Nanobody designs against MutS from an Erysipelotrichaceae bacterium

The nanobody covered a patch of the DNA mismatch repair protein MutS made of one helix face, a neighbouring strand and the loop between them. Greasy side chains lay there among charged ones and exposed backbone.

Target sequence, possibly a single domain: MIETIDLHQLTRKEAEFVLNFRINAMPSSVREIVVIHGYHNGIKLRGYVRNVYAHPRVIQKIASTNPGETIFQLKK

Starting nanobody: QVQLQESGGGLVQSGGSLRLSCAASRNILIFDFLGWYRQAPGNQRELVASIDPSGTTEYVDSVKGRFTISRDIAENTVYLQMNSLNPEDTAVYYCKGIAQERGRAYQYWGKGTQVTVSS

A model of the two together, with the target as the first chain:
């Protein structure tokens, strides 16, 4: 099951807060998240999502062919 | 389509207390993020406190132990209780909400309420 979280135009603190809430609330059937962070106007947020953000359930991050998105793969 | 309206600001002496209210025109549980920001003259707007639908809260270090964010879901209102105020807390305080709808984030701001702490 795939879910989407839109973070573009959010600050890093807001994005962290939203990600933690949404991922903590996701049932074990959700295995993949499309994280929308933007590209040109979201370069700092993209770096945060790809290189800094961590959650115990996120086991892998994959750069999407869309540069404004990152894929989180979730364990059960 | 969501309106946020702050109230409760004013002038208070150092060491005093104020409670700010932010009334929403819709159920506040729609917000993944609901929080308070402040902006002093010449400074950037900064996050102060936030709450999510599960009731999880976060605070910036400078206000921990002095400020408390809370809510009344039935009244669609979020509060900021501010104790042990000092002049550095002087700012316009803003309420902000972030909601996800059909895979898009929407951001809503109140117009602000002035808090002035005299020495």

Numbering runs sequentially along each chain, without an antibody scheme. The target's helix presented Glu14, Phe17, Val18, Phe21 and Arg22, its strand Asp6, and its loop Gln9 and Leu10. All structures and binding changes here were computed, and none was measured in the lab. Each design was made from the baseline, the best design up to that point, and compared with it.

Swapping the binder's phenylalanine 33 to tyrosine, serine 50 to threonine, serine 54 to methionine and glutamine 100 to glycine sharply decreased predicted affinity. The model could not place the nanobody with confidence. Phe33 and Ser50 had rested on the target's Phe17, and Gln100 had hydrogen bonded to the backbone of its Asp6, but no one swap could be blamed.

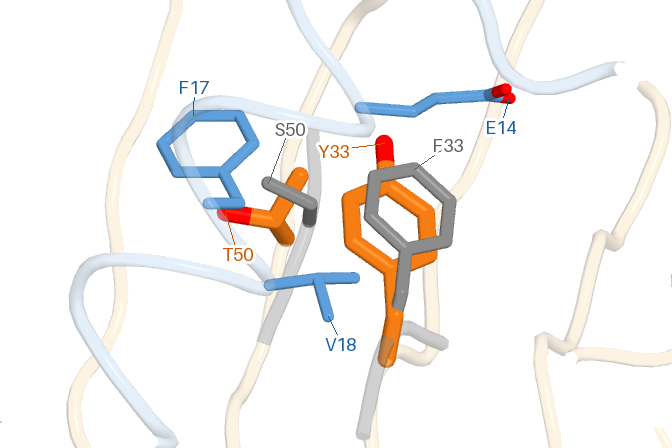
Phenylalanine 33 to tyrosine and serine 50 to threonine near the target's Glu14, Phe17 and Val18, with old side chains gray, new ones orange and target residues blue. Dashes in these pictures mark polar contacts in a single prediction; the description keeps to bonds found in a majority of the models.

A design with isoleucine 51 to leucine, proline 53 to tyrosine, glutamine 100 to tyrosine and alanine 105 to proline ranked lower. In CDR3, Tyr100 kept the hydrogen bond to the target's Asp6 and reached Val18. Pro105, which has no backbone NH, lost alanine's bond to Asp6. That may have contributed, though contacts with the target's Val18 and Phe21 also disappeared elsewhere.

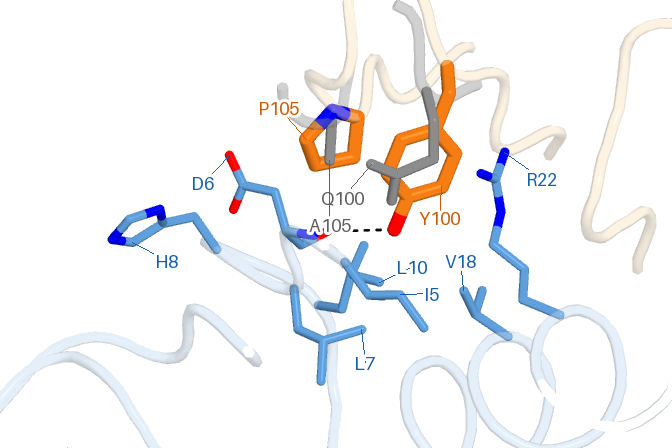
Glutamine 100 to tyrosine and alanine 105 to proline, with target residues including Asp6, Val18 and Arg22.

With aspartate 32 to tryptophan in CDR1, predicted binding was much weaker. Asp32 had lain against the target's Val18 and Phe21 and formed a salt bridge with Arg22. No reliable pose emerged, perhaps because a bulky, neutral ring had replaced that charge partner.

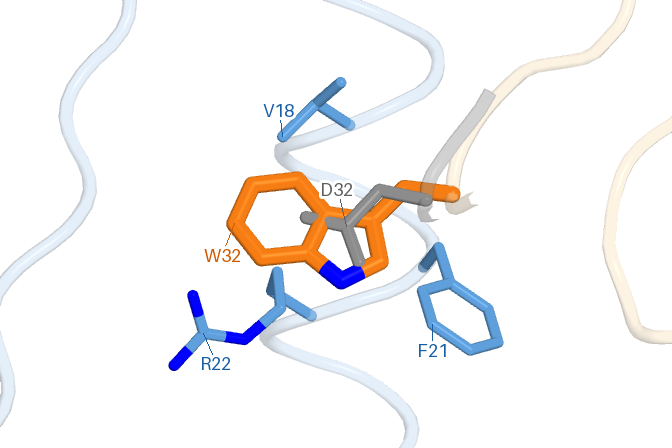
Aspartate 32 to tryptophan beside the target's Val18, Phe21 and Arg22.

Changing glutamate 58 to tyrosine in CDR2 increased predicted affinity. Glutamate had touched only the target's Phe17, whereas tyrosine also met Lys13, as did the binder's framework residue Leu47. A broad ring plausibly suited both the phenyl group and lysine's long hydrocarbon stem. This design became the baseline.

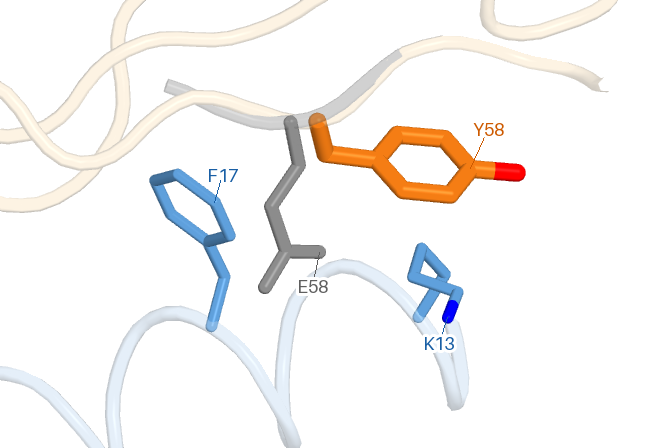
Glutamate 58 to tyrosine beside the target's Lys13 and Phe17.

On the new baseline, aspartate 32 to tryptophan ranked worse. This time the ring settled against the target's Val18, Phe21 and Arg22, but without the salt bridge. The binder's Gln100 and Leu47 also lost packing, suggesting that the larger side chain disturbed its surroundings.

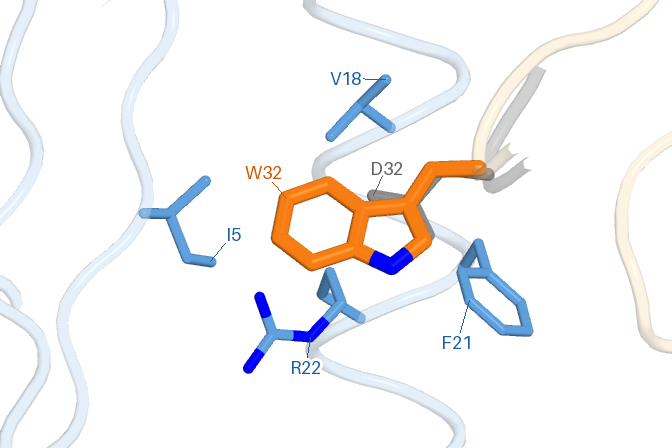
Aspartate 32 to tryptophan among the target's Ile5, Val18, Phe21 and Arg22.

Proline 53 to leucine, tyrosine 58 to aspartate, lysine 96 to histidine and glycine 103 to asparagine together ranked far lower. Asp58 gave up the ring but formed a salt bridge with the target's Lys13, while His96 reduced the salt bridge with Glu14 to a hydrogen bond. Either trade could have been costly, and Asn103's new contact with the target's Thr4 did not rescue the design.

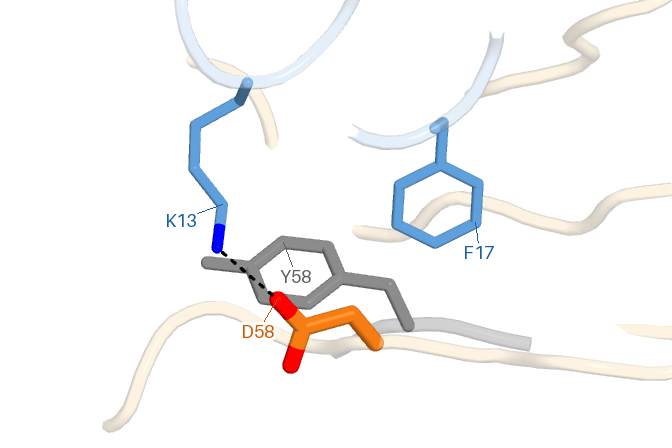
Tyrosine 58 to aspartate with the target's Lys13 and Phe17.

Predicted affinity decreased steeply with phenylalanine 33 to tyrosine, proline 53 to leucine, tyrosine 58 to glutamine and arginine 104 to glycine. The first three positions had covered the target's Phe17 and Phe21, and the pose became uncertain. Both designs containing Tyr33 had now lost their pose, although neither isolated that swap.

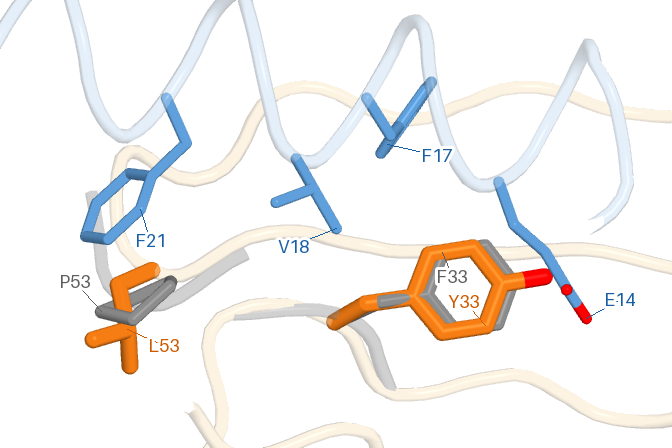
Phenylalanine 33 to tyrosine and proline 53 to leucine near the target's Glu14, Phe17, Val18 and Phe21.

Combining aspartate 32 to asparagine, serine 54 to tryptophan, glycine 103 to asparagine and alanine 105 to leucine gave much weaker predicted binding. Neutral Asn32 lost the salt bridge to the target's Arg22. Leu105 left Asp6 for Val18, and the binder's Gln100 traded its bond to the Asp6 backbone for one to Arg22. CDR3 appeared to have slipped off the strand, though the cause could not be singled out.

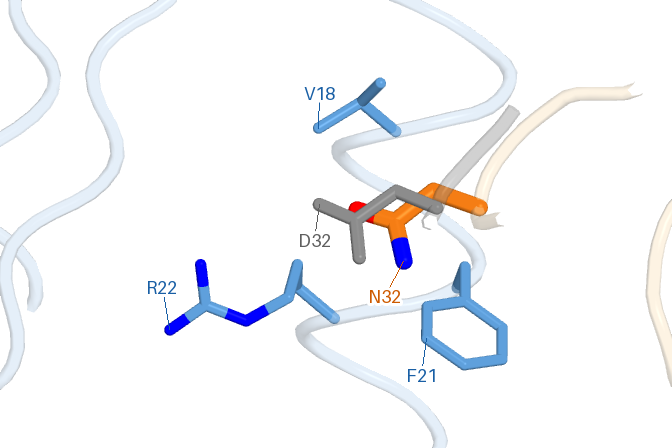
Aspartate 32 to asparagine next to the target's Val18, Phe21 and Arg22.

The swap of aspartate 52 to glutamate ranked far worse. Asp52 in CDR2 had nestled against the target's Phe17 and Phe21. Glutamate only grazed them, and the binder's Ser50 lost Phe17 too. With the charge unchanged, the extra methylene probably spoiled a close fit.

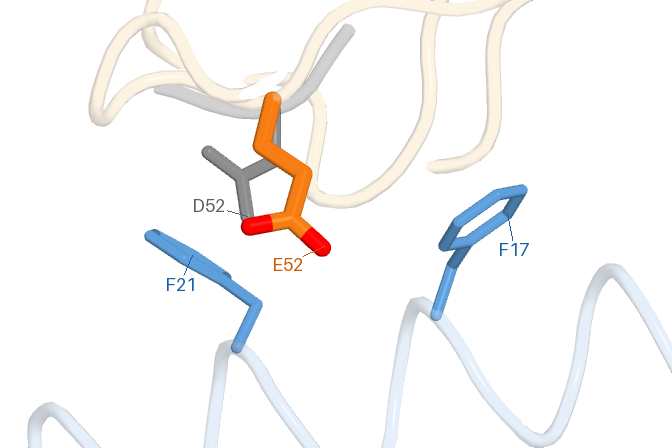
Aspartate 52 to glutamate by the target's Phe17 and Phe21.

For alanine 105 to valine, predicted binding was stronger. Valine preserved the backbone hydrogen bond and packing with the target's Asp6, and added His8 and Leu10. Its short branched side chain seemed to fill space beside the loop while keeping the bond missing from the proline and leucine designs. It was carried into the baseline.

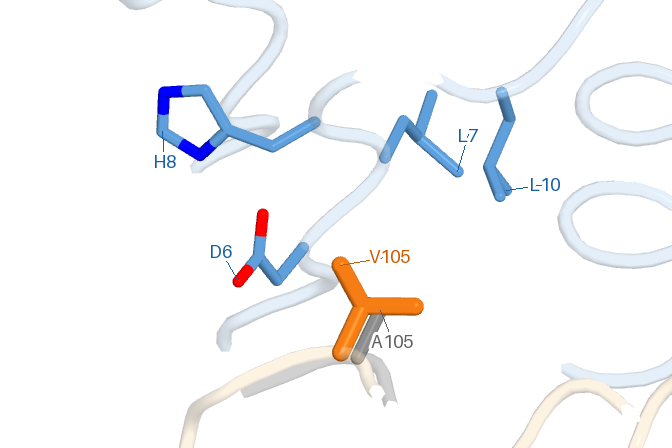
Alanine 105 to valine alongside the target's Asp6, Leu7, His8 and Leu10.

Serine 50 to valine, serine 54 to arginine, tyrosine 58 to phenylalanine and lysine 96 to glutamine caused a large decrease in predicted affinity. Gln96 could not reproduce lysine's salt bridge to the target's Glu14, which is one possible reason. With four swaps and no dependable pose, the design did not show whether Tyr58 needed its hydroxyl.

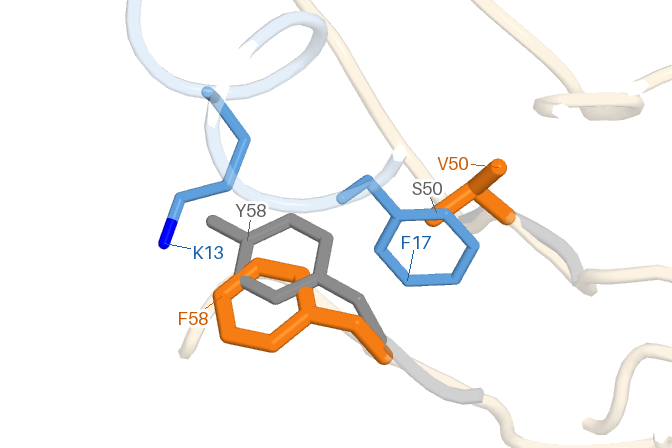
Tyrosine 58 to phenylalanine and serine 50 to valine, laid onto the earlier design's pose near the target's Lys13 and Phe17.

On its own, phenylalanine 33 to glutamate ranked much lower. The CDR1 ring had lain against the target's Glu14 and Phe17, and the model found no convincing placement without it. Glutamate presumably removed hydrophobic cover and brought a negative charge close to another.

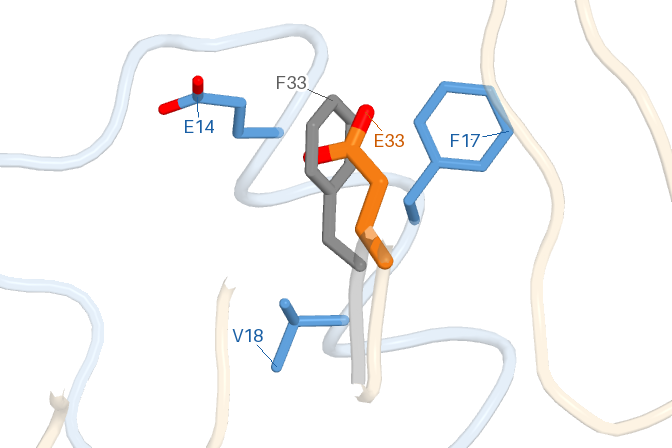
Phenylalanine 33 to glutamate near the target's Glu14, Phe17 and Val18.

Glycine 103 to glutamate left predicted affinity about the same. Glycine had only brushed the target's Asp6, and glutamate reached Thr4 on the strand. The added contact brought no evident benefit, so the baseline stayed.

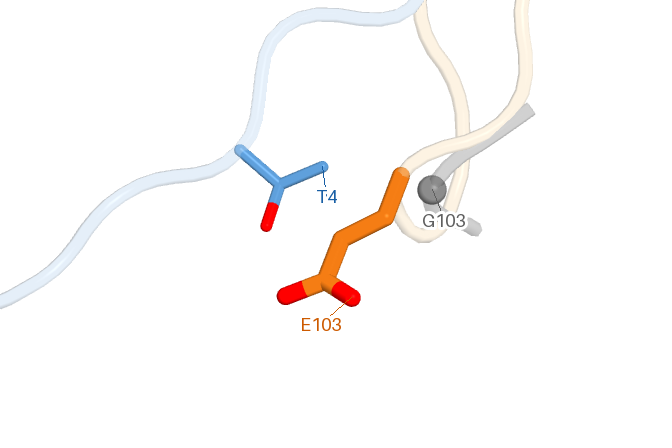
Glycine 103 to glutamate beside the target's Thr4.

A design combining phenylalanine 33 to leucine, leucine 34 to methionine, serine 54 to alanine and glycine 103 to glutamate ranked higher. Leu33 kept a hydrophobic side chain on the target's Glu14 and Phe17, Ala54 sat more closely on Phe21, and Glu103 again met Thr4. Met34 made no lasting target contact, and the binder's Ser50 and Asp52 lost Phe17. Glu103 alone had made little difference, so the gain probably involved the other swaps, but the contacts did not show which. All four entered the baseline.

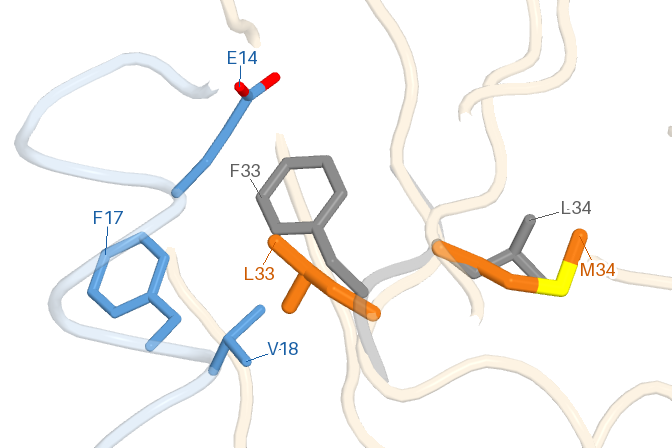
Phenylalanine 33 to leucine and leucine 34 to methionine near the target's Glu14, Phe17 and Val18.

Predicted binding was weaker after tyrosine 58 to methionine. Methionine still touched the target's Phe17 but no longer Lys13, much like the original glutamate. This supported the idea that tyrosine helped by spanning both.

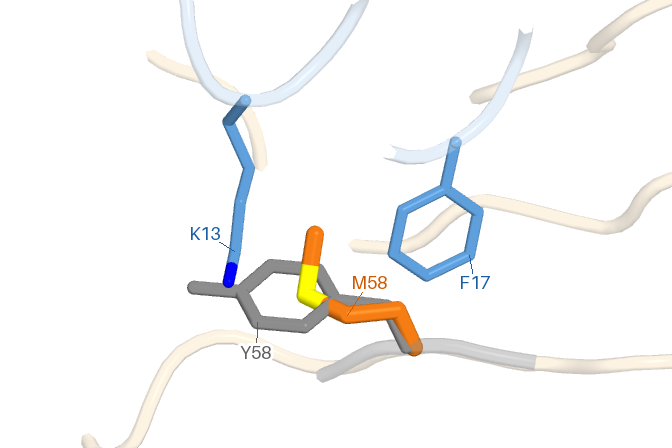
Tyrosine 58 to methionine with the target's Lys13 and Phe17.

Isoleucine 98 to proline ranked far worse. Ile98 in CDR3 had packed against the target's Leu10 and Glu14, and the variant had no trustworthy pose. Proline may have both shortened that hydrophobic reach and bent the binder's backbone.

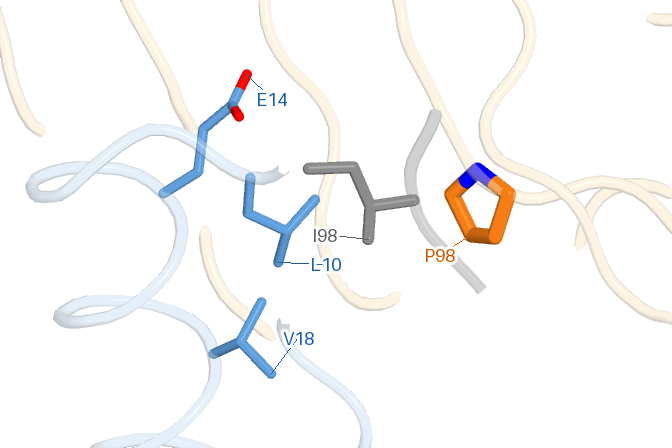
Isoleucine 98 to proline, laid onto the earlier design's pose near the target's Leu10, Glu14 and Val18.

The best design overall carried Leu33, Met34, Ala54, Tyr58, Glu103 and Val105. It ranked far higher than the starting nanobody, and its predicted interface was confident.

Final nanobody: QVQLQESGGGLVQSGGSLRLSCAASRNILIFDLMGWYRQAPGNQRELVASIDPAGTTYYVDSVKGRFTISRDIAENTVYLQMNSLNPEDTAVYYCKGIAQERERVYQYWGKGTQVTVSS

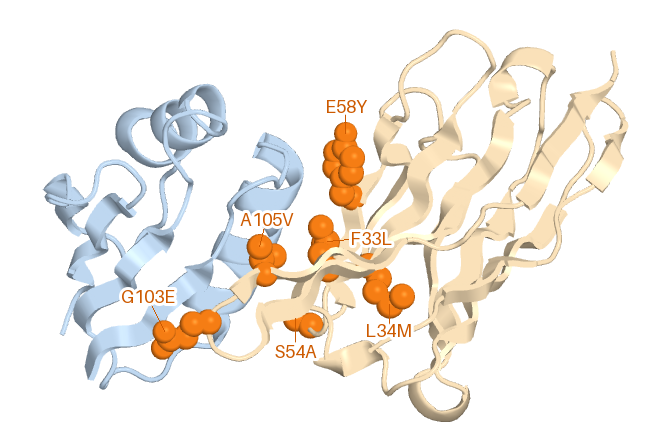
The whole final complex, with the target pale blue, the binder pale orange and side chains that differ from the start as orange spheres.

Along the target's helix, the predictions favored hydrophobic cover flanked by complementary charges. That meant leucine or phenylalanine at binder position 33 against Phe17, tyrosine at 58 across Phe17 and Lys13, and compact residues at 52 to 54 against Phe21. The binder's Asp32 paired with the target's Arg22, and its Lys96 and Tyr37 with Glu14, although the latter two were never changed alone.

On the strand and loop, the predictions favored the binder's Ile98 and Val105 against Leu10, with hydrogen bonds retained from its Gln100 and Val105 to Asp6 and from Gln107 to Gln9. They disfavored tryptophan at 32, glutamate at 33 or 52, methionine at 58 and proline at 98. Designs that lost either salt bridge or a hydrogen bond to Asp6 all ranked lower, while reaching the target's Thr4 was not enough to help by itself.